# Nanobody variants against Regulator of microtubule dynamics protein 1

The target is Regulator of microtubule dynamics protein 1 from Apinae, possibly a single domain of it.

Target sequence: MLQRAMELNPKEPTLMYMLGTWCYQVADLTWYQRKIASVIFGEPPSSSFEEALKYFETAEEIDPNFYSQNLLMLGKTYLKLNQKELATKYLKMALEYPAKNEDDRDAKQEAHKLLKKF

Starting nanobody, numbered sequentially along the chain: DVQLVESGGGLVQPGGSLRLSCVASGFTFSSYFMGWVRQAPGKGLEWVSYIRNGGLISYADSVEGRFAISRDNAKNTLYLQMNRLKPEDTAVYYCAKEYELILALLGEDVSIAGQGTQVTVSS

Predicted structure:
Amino acid sequence: MLQRAMELNPKEPTLMYMLGTWCYQVADLTWYQRKIASVIFGEPPSSSFEEALKYFETAEEIDPNFYSQNLLMLGKTYLKLNQKELATKYLKMALEYPAKNEDDRDAKQEAHKLLKKF
Amino acid sequence: DVQLVESGGGLVQPGGSLRLSCVASGFTFSSYFMGWVRQAPGKGLEWVSYIRNGGLISYADSVEGRFAISRDNAKNTLYLQMNRLKPEDTAVYYCAKEYELILALLGEDVSIAGQGTQVTVSS
């Protein structure tokens, strides 16, 4: 899938963000949710927070600071990987990102909430 | 249950305009990328456009500059303004939620929830 995406949209950070989000959501499924998905789809979806991180980092590398939600997701993914220092770095970047739209305000609010728990 | 109901298609001459609507239910609409895909007769799904909450919009090269995607999160509704329509735009148009949109972007076959709306551009 990544190779195909790069062939169609080789410099598209938004596609990388969307793939990262998919990986994150699949990795975050509980055992019970994974079982329900397996019954519906016949084959359980699988991914990892490490795979999600790779996509979010690729998106940031392509276009630094292009999307506040990508910064938020880097922070959240590093939290899932128990990398608190890196998580704090990206959550602060999301918190300090100038809010110009609803996505930016949502990312700021969520980053604030997560940092408050430190 | 996710439900996506497309409308606004029709028969139009080349150079004409149409505005498509998609009403969504069964999920938190504002939390997802939404987009449009299309299927010409006898062809696979082709990605058209996607949008996130007011800031992140992209178009396929074939429609950029002619189509404008928008969303109204309060009404759970996605729109596609199609201008300067060409015969090549003839297709069934489907709205898609984030997962199905990703699969369509990657060229995978995907089951789309809605029935779609037919757009026919012909003299």

All structures and binding outcomes here are computed predictions, not measurements.

## The binder's CDR1 and CDR2 loops

Design 1. F33V trades an aromatic ring at the end of the binder's CDR1 for a small branched side chain. The starting design has no reliable pose, so the partners of F33 are unknown. Can F33V be regarded as beneficial for engagement of the target?

Result: No, it is predicted to be detrimental, and the start remains the incumbent, meaning the best design so far. The variant has no reliable pose either, so contacts cannot explain the loss.

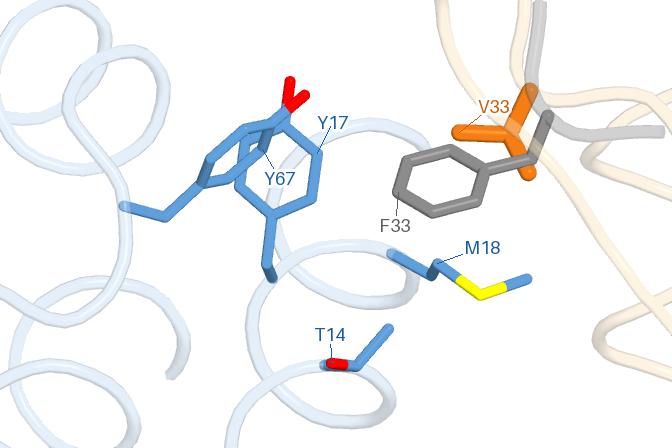
F33V beside target T14, Y17, M18 and Y67, with the old side chain in gray, the new one in orange and target residues in blue. These views use one predicted model apiece and draw its polar contacts as dashes; the description keeps to bonds found in a majority of the models.

Design 2. F33M puts a flexible chain in place of the same ring, while R52F swaps a positive charge in CDR2 for an aromatic group. Neither original residue can be placed against the target. Does the pair favour binding or disfavour it?

Result: It disfavours binding in the prediction, and the incumbent stays. The pose is still uncertain, and this design alone cannot divide the blame.

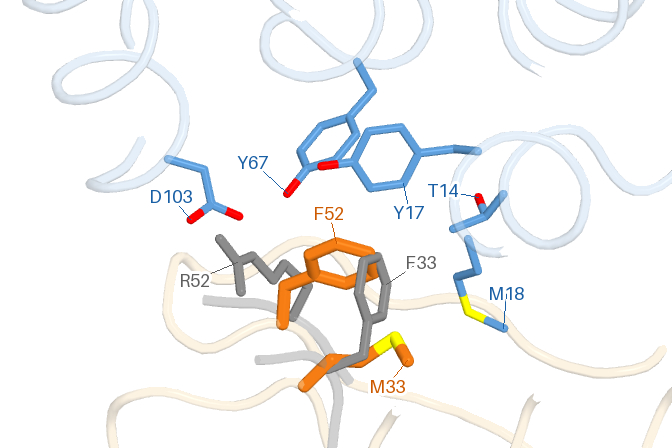
F33M and R52F with target T14, Y17, M18, Y67 and D103.

Design 3. R52F now comes alone, again with no known partners for the arginine. Would it compromise the hold of the binder on the target?

Result: Yes, the predicted hold is weaker, so R52 stays. No trustworthy pose emerges, but phenylalanine at 52 is evidently unfavourable even with binder F33 intact.

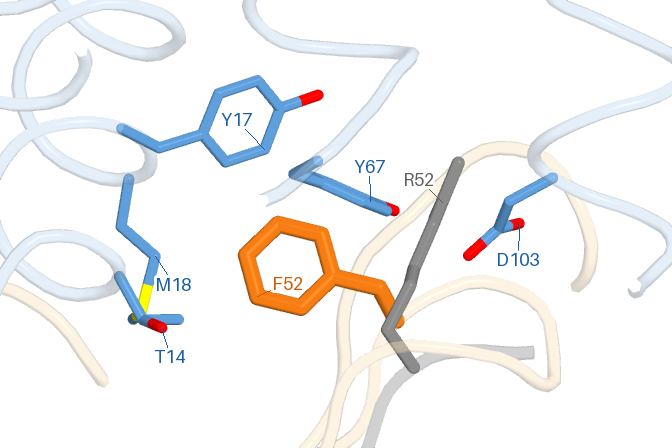
R52F with target T14, Y17, M18, Y67 and D103.

## CDR3 and the target's N-terminal region

Design 4. L105M replaces a branched leucine in CDR3, whose contacts are undefined, with the longer, unbranched methionine. Does it strengthen or weaken the complex?

Result: It strengthens the modelled complex, and this design becomes the incumbent. The binder now has a credible pose, in which M105 makes a backbone hydrogen bond to target N9 and rests against N9, E12 and L15. Methionine's reach and flexibility probably help it follow this surface where a loop meets a helix.

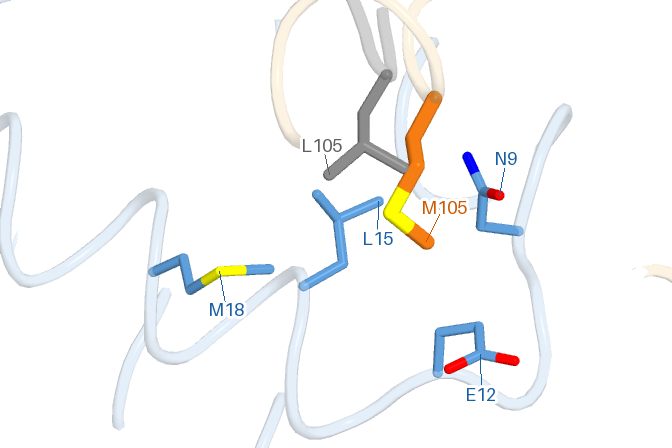
L105M with target N9, E12, L15 and M18.

Design 5. Y50L changes a tyrosine at the edge of CDR2 that lies against target E12 and T14 and hydrogen bonds to both. Can you tell whether it improves or worsens binding?

Result: Neither; it looks neutral in the prediction, and Y50 stays. Leucine keeps contact with target T14 but loses E12 and both hydrogen bonds, and binder E98 leaves target M18. Those bonds may bring little net gain, since polar groups give up water to form them.

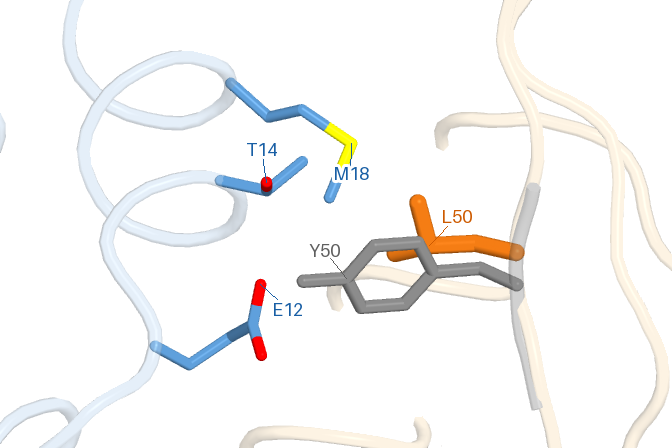
Y50L with target E12, T14 and M18.

Design 6. L103V shortens a CDR3 residue that has no lasting contact with the target. Can it be regarded as beneficial for engagement?

Result: No, it is predicted to be inconsequential and is not kept. Valine finds no stable partner either, which probably explains the indifference.

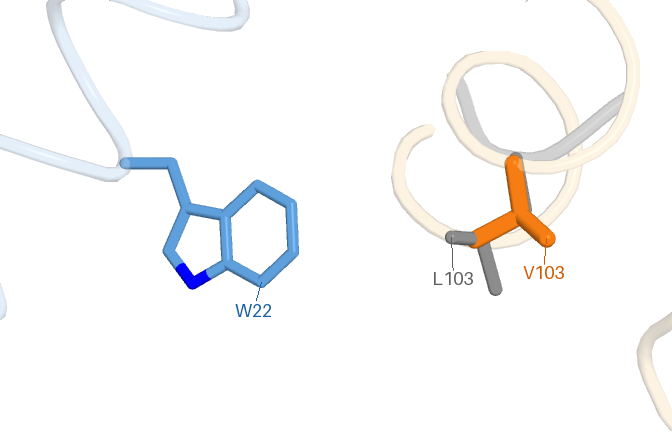
L103V with target W22.

Design 7. R52K alters the binder arginine that forms a salt bridge with target D103. M105Y accompanies it, replacing the methionine that lies on target N9, E12 and L15. Does the pair favour binding or disfavour it?

Result: It disfavours predicted binding, and both replacements are dropped. K52 keeps the salt bridge and hydrogen bonds to target Y67. Y105 contacts target A5, N9 and L15 and bonds to the N9 backbone, but does not meet E12. Elsewhere, binder N53 gains a hydrogen bond to target D103, while binder Y50 loses its bond to T14. The rigid ring may fit less well than methionine, though this design cannot separate the two replacements.

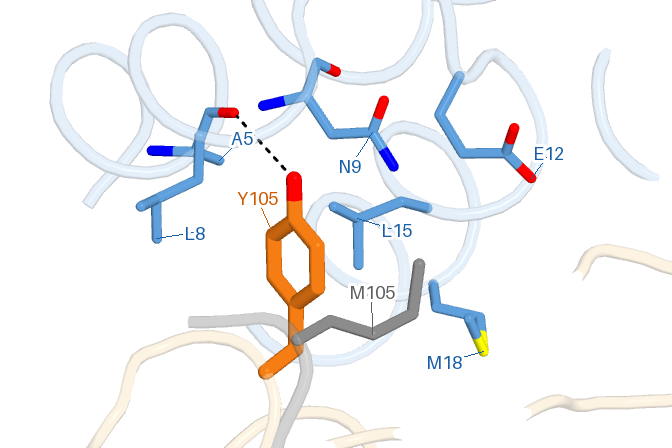
M105Y with target A5, L8, N9, E12, L15 and M18.

## Around target D103 and W22

Design 8. G55Q adds a polar side chain at a CDR2 glycine that makes no persistent target contact. Would it compromise the binder's hold?

Result: Unlikely; the hold is predicted to tighten, and the new incumbent carries G55Q along with L105M. Q55 only grazes target K100 and N101, but binder N53 gains a hydrogen bond to target D103, and binder L56 settles against target F66. Because glycine is unusually flexible, the benefit may come from steadying the loop and positioning these neighbours.

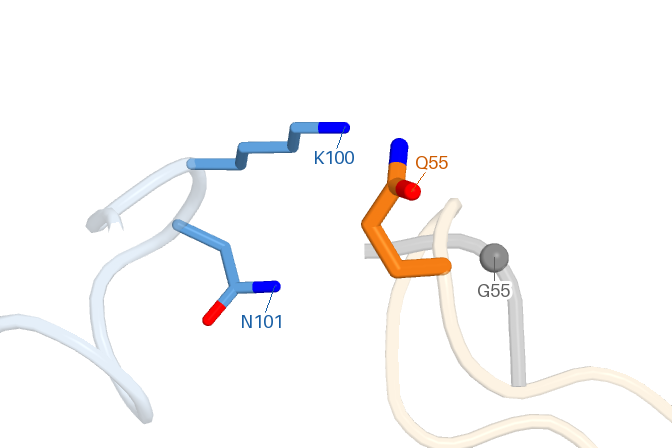
G55Q with target K100 and N101.

Design 9. Y99I and L101I put two isoleucines into CDR3. Y99 has no regular target partner, and L101 merely brushes target M18. Does the pair strengthen or weaken the complex?

Result: It does neither in the prediction, so the incumbent stands. Neither isoleucine holds a contact, and binder F33 loses touch with target Y67. Both original side chains seem to have contributed little.

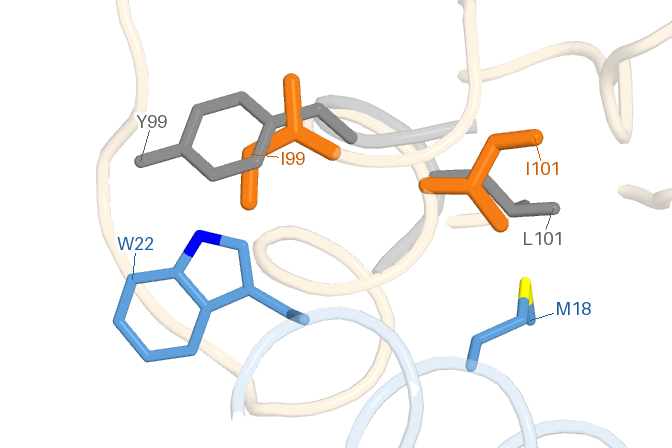
Y99I and L101I with target M18 and W22.

Design 10. R52K, this time alone, changes the binder's side of the salt bridge with target D103. Can you tell whether it improves or worsens binding?

Result: Neither; computed binding is about the same, and R52 stays. Lysine sits against D103 and preserves the bridge, so either positive side chain appears to serve. This points to M105Y as the likelier liability in design 7, although that design lacked G55Q.

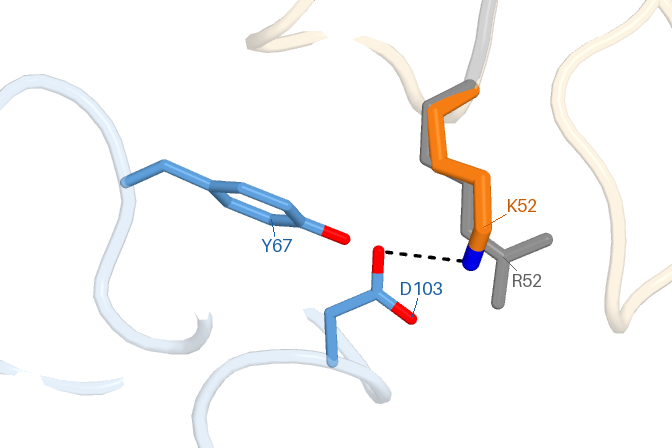
R52K with target Y67 and D103.

Design 11. G54P places proline in CDR2, and Y99Q places glutamine in CDR3. Neither original residue touches the target consistently. Can the pair be regarded as beneficial for engagement?

Result: Yes, it is predicted to be beneficial, and both replacements join the incumbent. P54 has no stable target contact and Q99 just skims target W22, while binder Q55 gains a hydrogen bond to target N101. Proline may stiffen CDR2 in a shape that presents Q55 well, but neither replacement is tested alone, so the credit belongs to the pair.

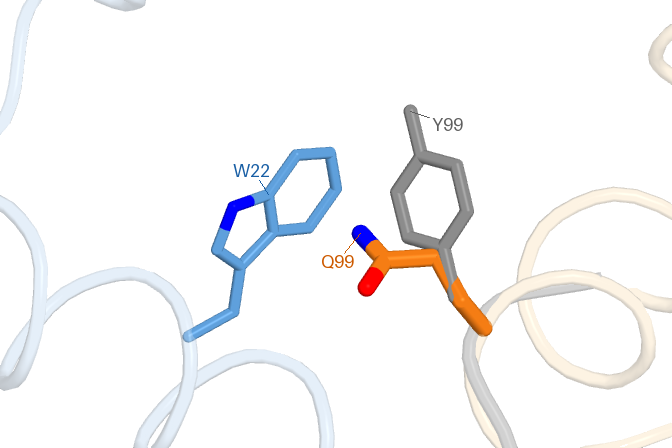
Y99Q with target W22.

## Polar contacts at target E12, D103 and R4

Design 12. S58I replaces a serine just beyond CDR2, which hydrogen bonds to target E12, with a larger hydrophobic residue. Does it favour binding or disfavour it?

Result: It strongly disfavours predicted binding, and S58 stays. Isoleucine presses on target E12 and T14 without the hydrogen bond. Binder Y50 gains contact with target M18 but loses its bond to T14, while binder W47 and N53 lose their packing against target E12 and N101, respectively. A bulky nonpolar group probably deprives the glutamate of a polar partner and crowds its surroundings.

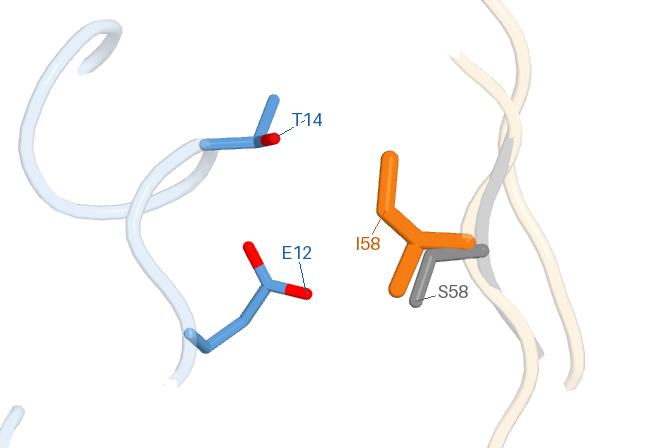
S58I with target E12 and T14.

Design 13. R52M keeps a long side chain but removes the charge from the binder residue that leans on target D103 and forms a salt bridge with it. Would it compromise the binder's hold?

Result: Yes, the predicted hold is far weaker, and the incumbent is unchanged. The binder adopts a different pose, with M52 against target M18, L19 and W22. Since lysine is tolerated here while methionine and phenylalanine are not, the positive charge likely helps orient the binder.

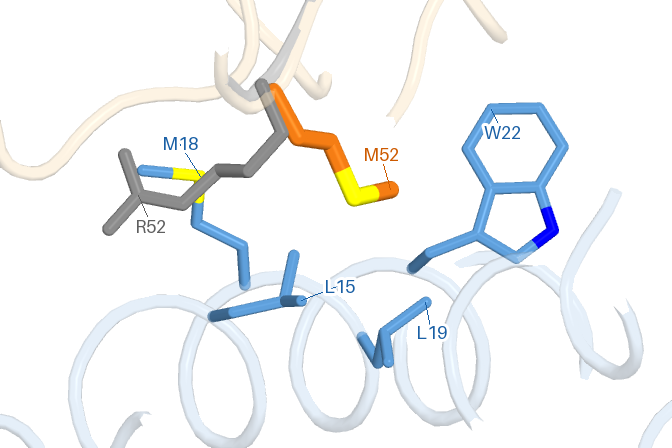
R52M with target L15, M18, L19 and W22, the previous binder superimposed on the variant's pose.

Design 14. E108L removes a CDR3 glutamate that forms a salt bridge with target R4. Does it strengthen or weaken the complex?

Result: It does neither to the modelled complex, and E108 stays. Leucine makes only glancing contact with R4. Binder G107 gains a backbone hydrogen bond to that arginine, and binder I102 loses contact with target L19. The new bond may offset the lost bridge, or this bridge may simply be worth less than the one to D103.

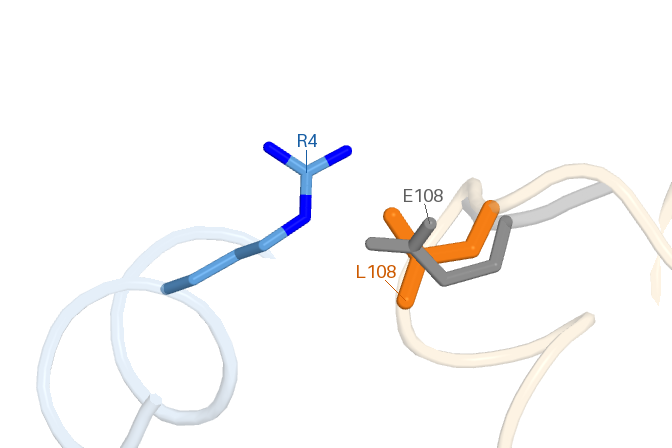
E108L with target R4.

## The target helix from T14 and the surfaces beside it

Design 15. F33T shrinks the binder ring that covers target T14, Y17, M18 and Y67. N53D adds negative charge to a CDR2 residue that contacts target N101 and hydrogen bonds to D103. Can you tell whether the pair improves or worsens binding?

Result: It greatly worsens predicted binding, and neither replacement is kept. T33 reaches only M18. D53 hydrogen bonds to N101 but brings its charge close to the equally negative D103. Binder R52 gains a bond to target Y67 and stops packing against D103, binder Y50 loses its bond to target T14, and binder Q55 leaves target K100. Lost aromatic packing and charge repulsion are both plausible causes, in unknown proportions.

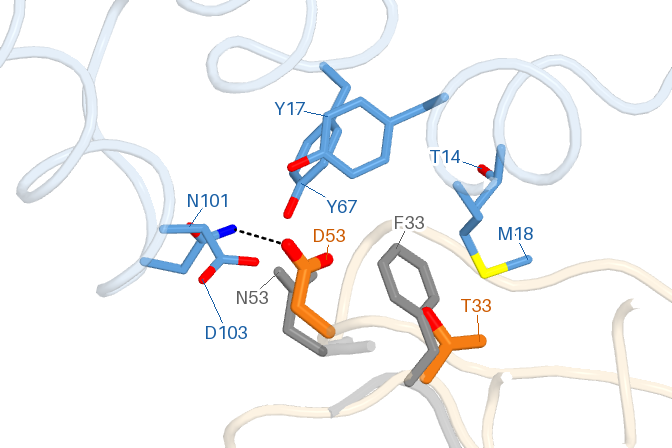
F33T and N53D with target T14, Y17, M18, Y67, N101 and D103.

Design 16. M105L restores the starting leucine in CDR3, where methionine lies against target N9, E12 and L15 and makes a backbone hydrogen bond to N9. Can it be regarded as beneficial for engagement?

Result: No, it is predicted to be detrimental, so M105 stays. Leucine retains the backbone bond and the contacts with N9 and L15 but misses E12. Binder R52, N53 and I102 also lose packing against target D103, N101 and L15, respectively. Tyrosine misses E12 too, suggesting that methionine's fit across the whole patch helps seat the binder.

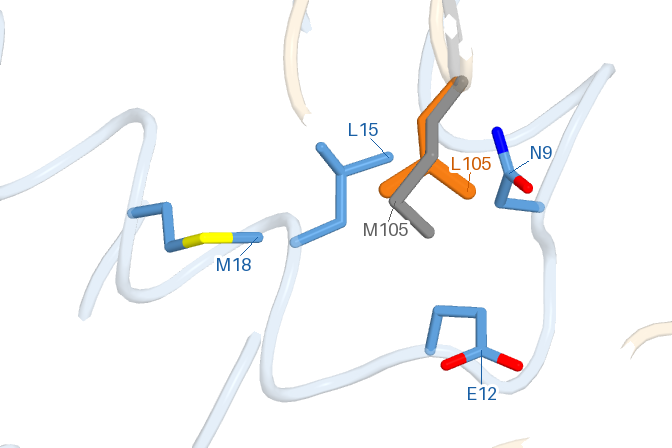
M105L with target N9, E12, L15 and M18.

## The whole interface

The best design overall is design 11, which carries G54P, G55Q, Y99Q and L105M. Its predicted binding is far better than that of the start, and its interface is modelled with confidence.

Final sequence: DVQLVESGGGLVQPGGSLRLSCVASGFTFSSYFMGWVRQAPGKGLEWVSYIRNPQLISYADSVEGRFAISRDNAKNTLYLQMNRLKPEDTAVYYCAKEQELILAMLGEDVSIAGQGTQVTVSS

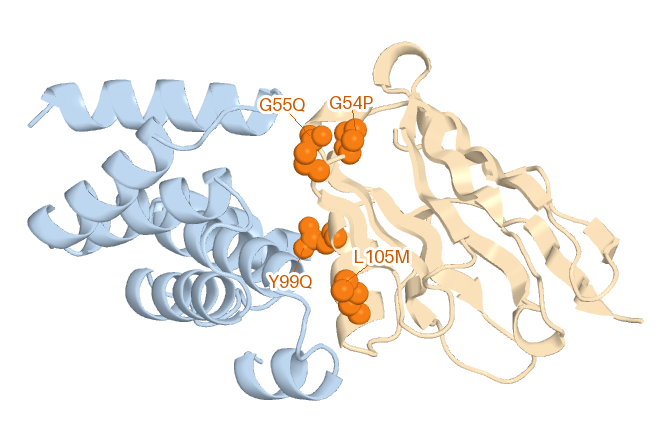
The final complex, with the target in pale blue, the binder in pale orange and the side chains that differ from the start as orange spheres.

Along the target's N-terminal helices, the predictions favour hydrophobic coverage. Binder F33 spans target T14, Y17 and M18 and reaches Y67, and methionine suits binder position 105 better than leucine or, probably, tyrosine. Binder I102 lies on target L15, M18 and L19, and binder L106 on target M1, A5 and L19, although neither position is varied.

At the target's acidic residues, the predictions favour complementary polar groups. Target D103 is best met by arginine or lysine at binder position 52, and probably by a neutral hydrogen bond donor at 53. Target E12 appears to prefer a small donor such as serine at binder position 58. Glutamine at 55, facing target K100 and N101, is also favoured, as is the combination of binder P54 and Q99. Binder positions 50, 101, 103 and 108 tolerate the replacements tried without gaining from them.

The predictions argue against removing the positive charge at 52, putting hydrophobic bulk at 58, or shrinking the ring at 33. A negative charge at 53 also looks risky, though it is tested only alongside a change at 33.